Engineer: What surface does the binder cover on this target, the large ribosomal subunit protein uL29 from a Planctomycetota bacterium?

Target: MTFDALRGQPEKELQAKQNQLAQENFKAQFTTEAMTPQRGTEIRNRRRELARIRTVLEGRKALERAKAEEQTIEGKLKLLGKPHEGDQAQKRSRTKLKNRLSQVKRTIRELDALSKGK

Starting binder: SKKKEQLEQAKQEAEEDEKDLQVLIKILKIILKTNPSKSEKKKVKENLKSFEDDLQQNKKKMKQINKLLKAQ

This is the structural model for those sequences.
Amino acid sequence: MTFDALRGQPEKELQAKQNQLAQENFKAQFTTEAMTPQRGTEIRNRRRELARIRTVLEGRKALERAKAEEQTIEGKLKLLGKPHEGDQAQKRSRTKLKNRLSQVKRTIRELDALSKGK
Amino acid sequence: SKKKEQLEQAKQEAEEDEKDLQVLIKILKIILKTNPSKSEKKKVKENLKSFEDDLQQNKKKMKQINKLLKAQ
Repeated sequence: MTFDALRGQPEKELQAKQNQLAQENFKAQFTTEAMTPQRGTEIRNRRRELARIRTVLEGRKALERAKAEEQTIEGKLKLLGKPHEGDQAQKRSRTKLKNRLSQVKRTIRELDALSKGK
Repeated sequence: SKKKEQLEQAKQEAEEDEKDLQVLIKILKIILKTNPSKSEKKKVKENLKSFEDDLQQNKKKMKQINKLLKAQ
């Protein structure tokens, strides 16, 4: 399966394929048959596929965490409202949140672009 | 010739693999910037090393293919 096709799969199907490939590699490790170059290649290819699937799933999880953090920061900024004159602690808190929000928005853009085969 | 055609196909496949590996490495590096849990961080780093090793092997393979194509 190409990497572009892999990125388009629903999470449930990716998890099922992950479990299938992991079971096949586990089973292959307990065989008493002699290791051949073909068997070694098959095991290595399954490990590569597993790592690709895991990376896609972890990327989706990280994207969702970043989206949740974005909403949390936006909510905190809304609650802080406009800075009151002379309240330097509030100003520092707002600046820190705005800087983090900018970083989180960049992370969302990068992960979203990589998920769609930019 | 059929041998040259097979080498060019192998080169194209290696170029596609390089592109895929570069995207996978980018994803993993971005995940590390999101401060994952200790358990996730360990798994992400293991995958990153594996893909970087694969990228190195792929570069060696492309060098060998180019050598053989030049000899055609």

Analyst: It covers a helical face where hydrophobic patches lie among charged side chains. The binder's first helix runs across target Phe3, Thr55, Gly59 and Leu114, while its second passes Arg48, Ala51 and Arg65. Every structure and binding outcome here is predicted, with nothing measured.

Engineer: What does Asp54→Lys do in the binder's second helix?

Analyst: It is far inferior by the score. Asp54 forms a salt bridge with target Arg48, whereas lysine finds no stable partner. Replacing that attraction with a positive charge near arginine probably explains the drop.

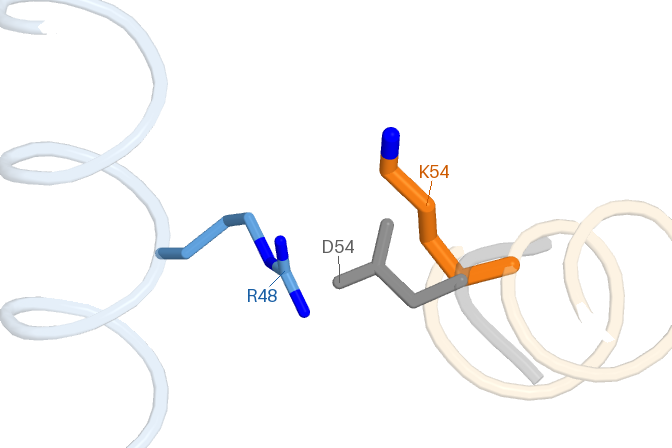
Asp54→Lys beside target Arg48, with the old side chain gray, the new one orange and target residues blue. In every panel, a dashed line is a polar contact in that particular model; only those that persist from model to model count as bonds in the text.

Engineer: And Ile31→Tyr + Asp54→Glu, one in each helix?

Analyst: The pair is inferior to the parent. Glu54 bridges target Arg48 and Arg52, but Tyr31 keeps only Glu58 of isoleucine's contacts, losing Gly59. Binder Glu40 also loses its bridge to target Arg65. The ring may fit poorly here, though neither substitution is isolated.

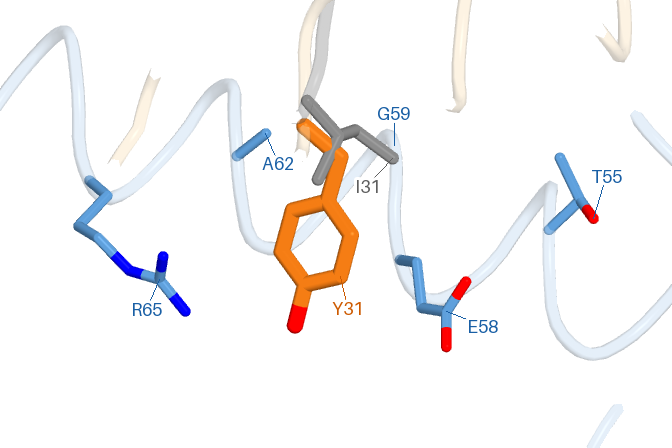
Ile31→Tyr with target Thr55, Glu58, Gly59, Ala62 and Arg65.

Engineer: How does Val23→Phe fare in the first helix?

Analyst: It scores as inferior. Valine rests against target Phe3, while phenylalanine gives that up and only grazes Leu114. The ring seems too bulky to take valine's place.

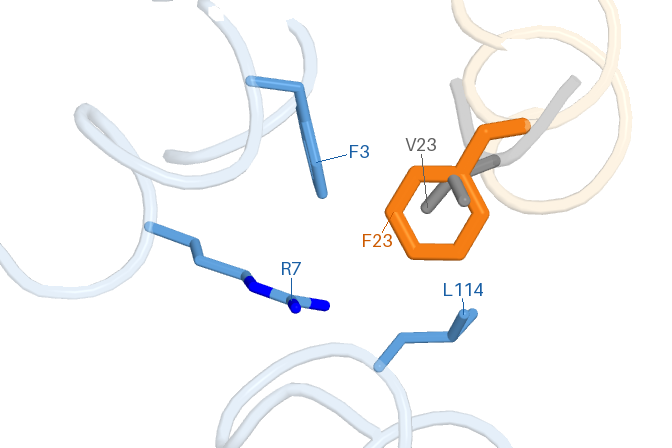
Val23→Phe with target Phe3, Arg7 and Leu114.

Engineer: What about Lys43→Arg in the second helix?

Analyst: This is superior by the score and becomes the parent. Lysine has no lasting target contact, but arginine forms a salt bridge with Glu58, plausibly helped by its longer reach and broad charged tip. Binder Ile31 also gains contact with target Ala62.

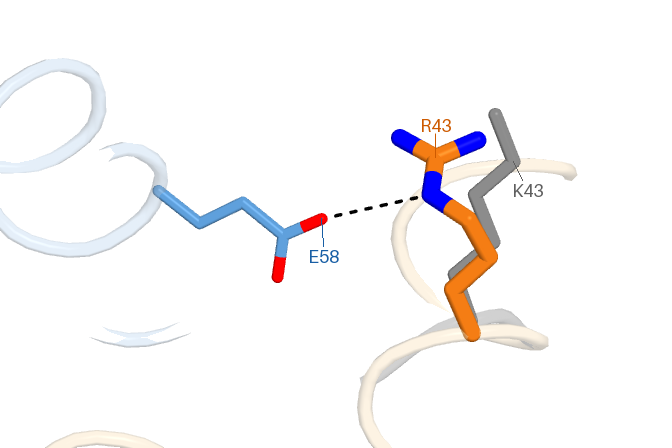
Lys43→Arg beside target Glu58.

Engineer: What comes of Leu21→Glu + Lys33→Met in the first helix?

Analyst: They come out level with the parent, which stays. Glu21 bridges target Arg48 and Arg52, where leucine has no steady contact, and Met33 merely brushes Arg100, as lysine does. The contacts don't explain why the added bridges bring no gain.

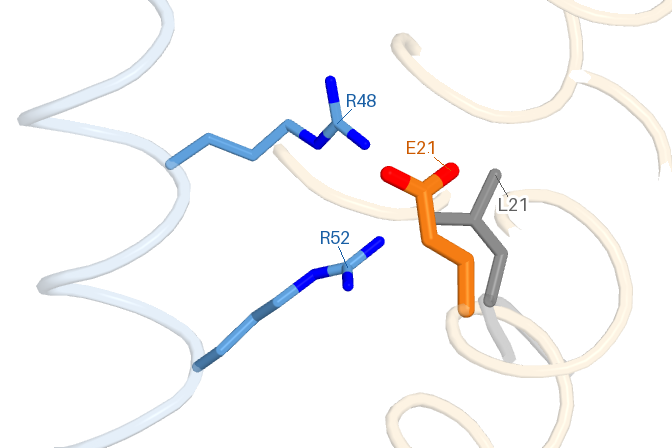
Leu21→Glu with target Arg48 and Arg52.

Engineer: And Leu21→Val + Glu40→Met, the latter early in the second helix?

Analyst: The score is about unchanged, so neither is kept. Val21 only skims target Arg52. Met40 replaces the salt bridge to Arg65 with packing against it, which may be a fair exchange.

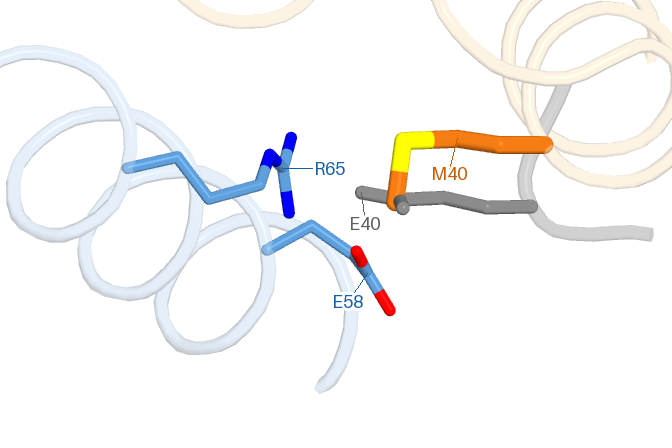
Glu40→Met with target Glu58 and Arg65.

Engineer: What happens with Asp17→Glu + Arg43→Tyr, one per helix?

Analyst: The result is superior, and both carry forward. Asp17 has no steady partner, while the longer glutamate bridges target Arg48 and Arg52. Tyr43 gives up the Glu58 bridge but lies against Arg54, Thr55 and Glu58, hydrogen bonding to Thr55 and the backbones of Ala51 and Thr55. Either substitution, or both, could account for the gain.

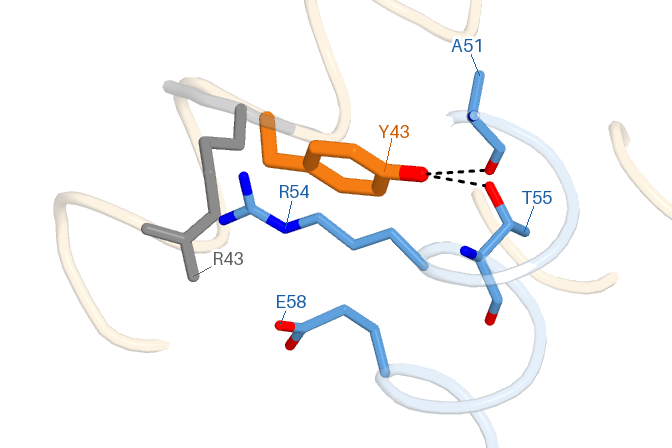
Arg43→Tyr with target Ala51, Arg54, Thr55 and Glu58.

Engineer: How about Lys26→Met in the first helix + Phe51→Leu in the second?

Analyst: The score roughly ties, and the parent stays. Methionine touches target Leu114 as lysine does, suggesting that the hydrocarbon stretch matters more than the charge. Leu51 retains phenylalanine's contacts with Ala51 and Thr55 but loses Arg52.

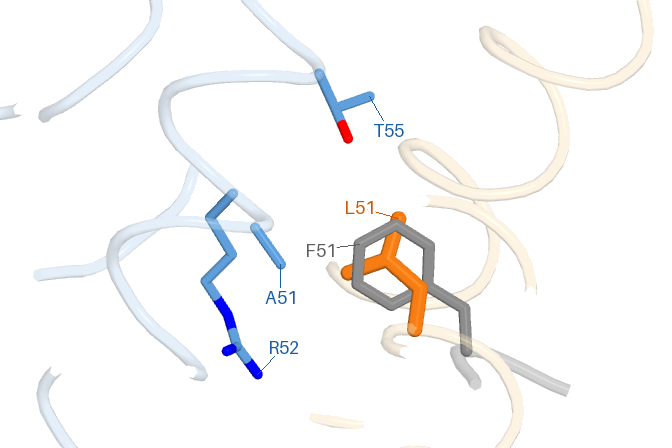
Phe51→Leu with target Ala51, Arg52 and Thr55.

Engineer: What do Leu21→Arg + Ile31→Met do in the first helix?

Analyst: Together they are far inferior. Leu21 only grazes target Arg52, whereas arginine brings positive charge close to both Arg48 and Arg52. Met31 keeps Glu58 but loses isoleucine's contacts with Gly59 and Ala62. Repulsion and poorer packing may both contribute.

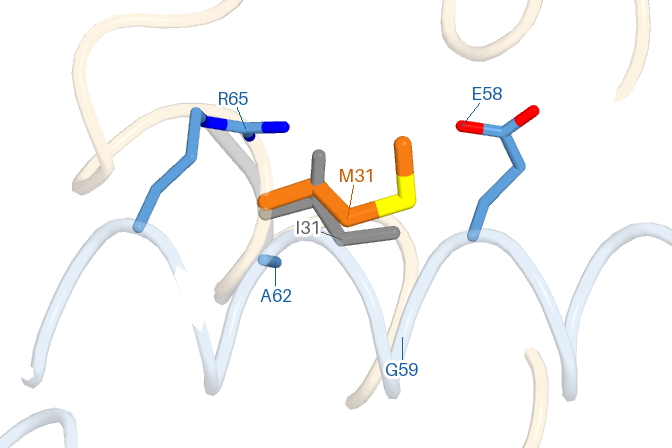
Ile31→Met with target Glu58, Gly59, Ala62 and Arg65.

Engineer: And Leu24→Phe in the first helix + Tyr43→Arg in the second?

Analyst: They are comparable to the parent and aren't retained. Phe24 keeps leucine's contacts with target Phe3, Arg52 and Thr55 and adds Leu6. Arg43 trades tyrosine's packing and hydrogen bonds for the Glu58 bridge, so tyrosine appears replaceable in this setting.

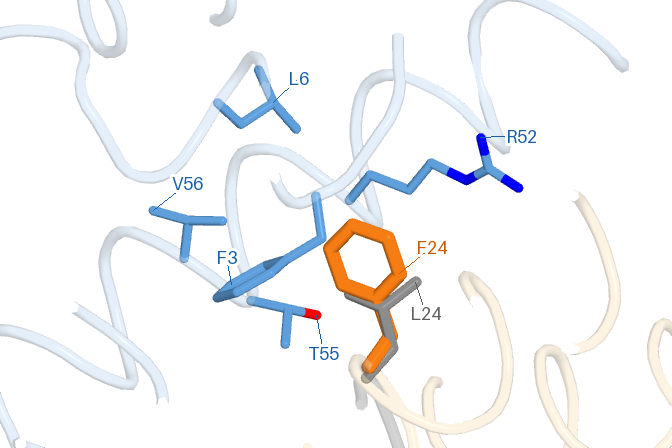
Leu24→Phe with target Phe3, Leu6, Arg52, Thr55 and Val56.

Engineer: What about Asn35→Arg, in the connecting loop?

Analyst: It makes little difference, and asparagine stays. Asn35 just brushes target Arg65, while arginine bridges Glu69 but also approaches Arg100. Attraction and repulsion may cancel.

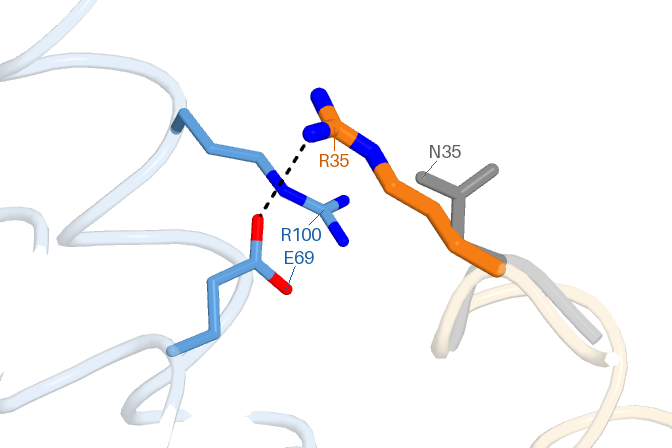
Asn35→Arg with target Glu69 and Arg100.

Engineer: How does Leu24→Phe do alone?

Analyst: It is on a par with the parent, which stands. The ring meets the same target Phe3, Arg52 and Thr55 as leucine. This also suggests that Phe24 isn't masking a large cost of Tyr43→Arg in the previous pairing.

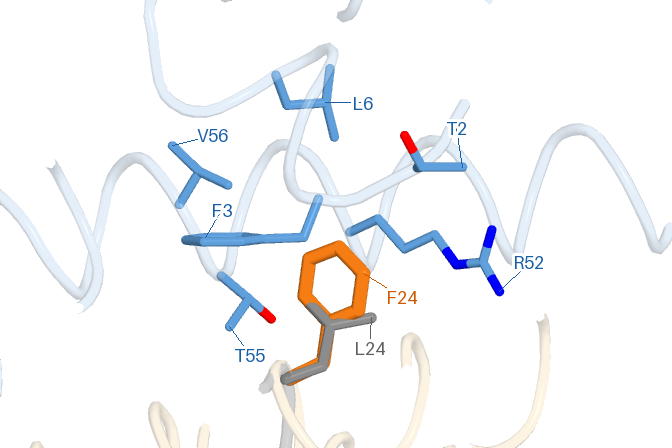
Leu24→Phe with target Thr2, Phe3, Leu6, Arg52, Thr55 and Val56.

Engineer: And Val23→Leu, next door?

Analyst: The score hardly moves, so valine remains. In this parent valine touches target Phe3 and Leu114, and leucine keeps only Phe3. Preserving that contact may be why it is tolerated where phenylalanine isn't.

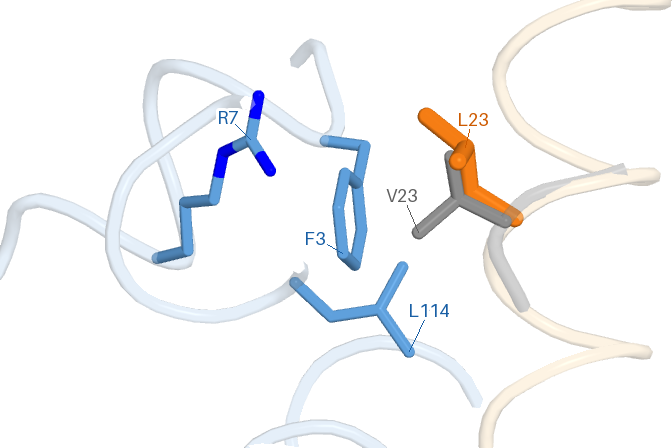
Val23→Leu with target Phe3, Arg7 and Leu114.

Engineer: What follows from Val23→Lys + Leu28→Asn in that helix?

Analyst: The pair about matches the parent and isn't kept. Lys23 also holds target Phe3 and loses Leu114, and it bridges Asp4 while nearing the like-charged Arg7. Asn28 replaces leucine's packing against Thr55 with a hydrogen bond. Both sites seem to accept polar groups.

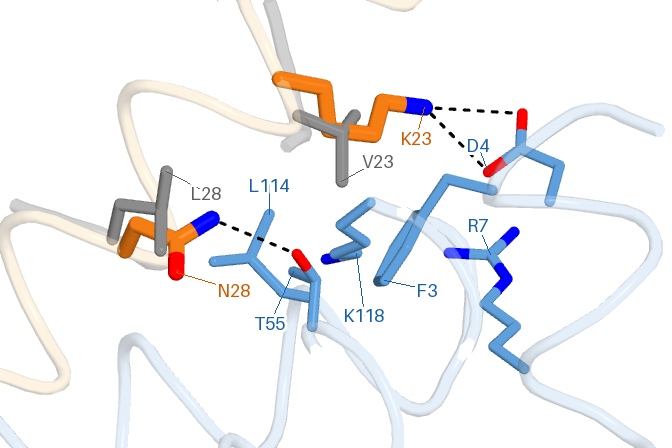
Val23→Lys + Leu28→Asn with target Phe3, Asp4, Arg7, Thr55 and Leu114.

Engineer: And Leu24→Tyr + Gln64→Arg, the latter far along the second helix?

Analyst: They score much like the parent, which remains. Tyr24 preserves leucine's contacts with target Phe3, Arg52 and Thr55, again suggesting room for a ring. Neither side chain at binder position 64 steadily engages the target.

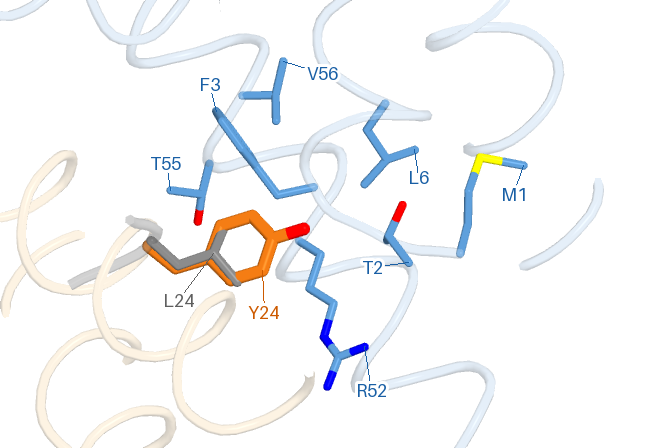
Leu24→Tyr with target Phe3, Leu6, Arg52, Thr55 and Val56.

Engineer: What about Leu21→Gln + Glu40→Arg, one per helix?

Analyst: By the score, this step is inferior. Gln21 loses leucine's faint touch on target Arg52. Glu40 bridges Arg65 while lying near Glu58, and arginine reverses that, bridging Glu58 but facing Arg65's positive charge. The reversal is a plausible cause, though it isn't isolated.

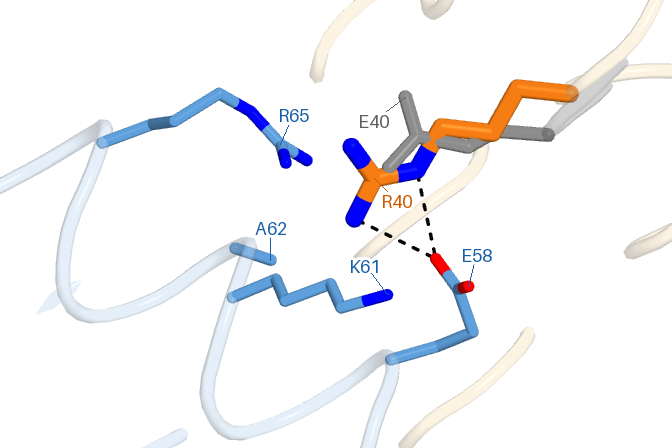
Glu40→Arg with target Glu58, Lys61, Ala62 and Arg65.

Engineer: And Ile27→Pro, midway along the first helix, + Glu40→Lys?

Analyst: That design is far inferior. Pro27 keeps isoleucine's contact with target Thr55 but loses Leu114, and proline tends to disrupt helices because it lacks a backbone amide hydrogen. Lys40 swaps the Arg65 bridge for one to Glu58 and sits near Lys61. Either change could be costly.

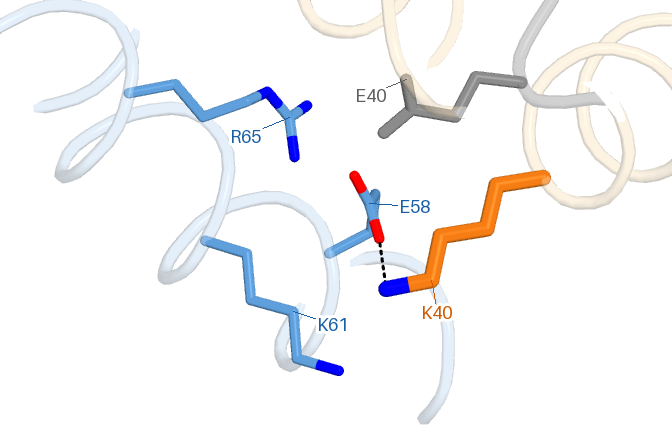
Glu40→Lys with target Glu58, Lys61 and Arg65.

Engineer: Which design is best overall?

Analyst: The one with Asp17→Glu + Lys43→Tyr relative to the start, reached by way of Arg43. It is far superior to the starting binder by the score, and its interface is predicted with confidence.

Final binder: SKKKEQLEQAKQEAEEEEKDLQVLIKILKIILKTNPSKSEKKYVKENLKSFEDDLQQNKKKMKQINKLLKAQ

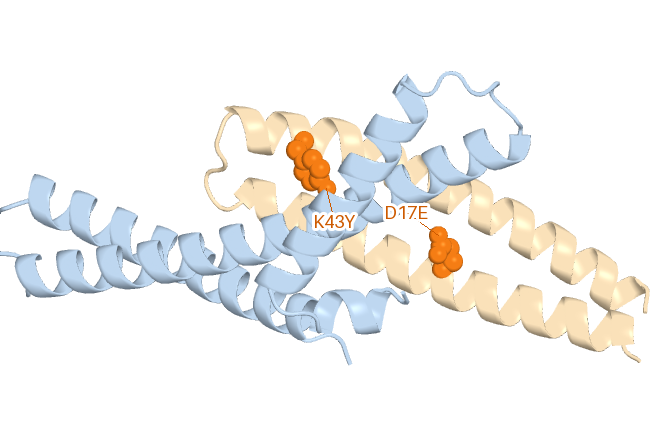
The final complex, with the target pale blue, the binder pale orange and side chains that differ from the start as orange spheres.

Engineer: What does this target want from a binder?

Analyst: The predictions favor a largely hydrophobic stripe on the binder's first helix. Val23 and Leu24 cover target Phe3, Ile27 spans Thr55 and Leu114, Ile30 meets Glu110 and Leu111, and Ile31 fits against Glu58, Gly59 and Ala62. Position 24 accepts aromatic rings, and 23 accepts leucine or lysine. On the second helix, they favor tyrosine or arginine at 43, beside target Glu58, and phenylalanine or leucine at 51, against Ala51 and Thr55.

Around that stripe they favor acids facing the target's arginines, with Glu17 near Arg48 and Arg52 and Glu40 near Arg65, although methionine is tolerated at 40. Asp54 is worth keeping too, even though its bridge to Arg48 isn't steady in the final model.

The predictions most clearly disfavor lysine at binder position 54 and phenylalanine at 23. On evidence from paired substitutions only, they also argue against positive charge at 21 or 40, tyrosine or methionine at 31, and proline at 27.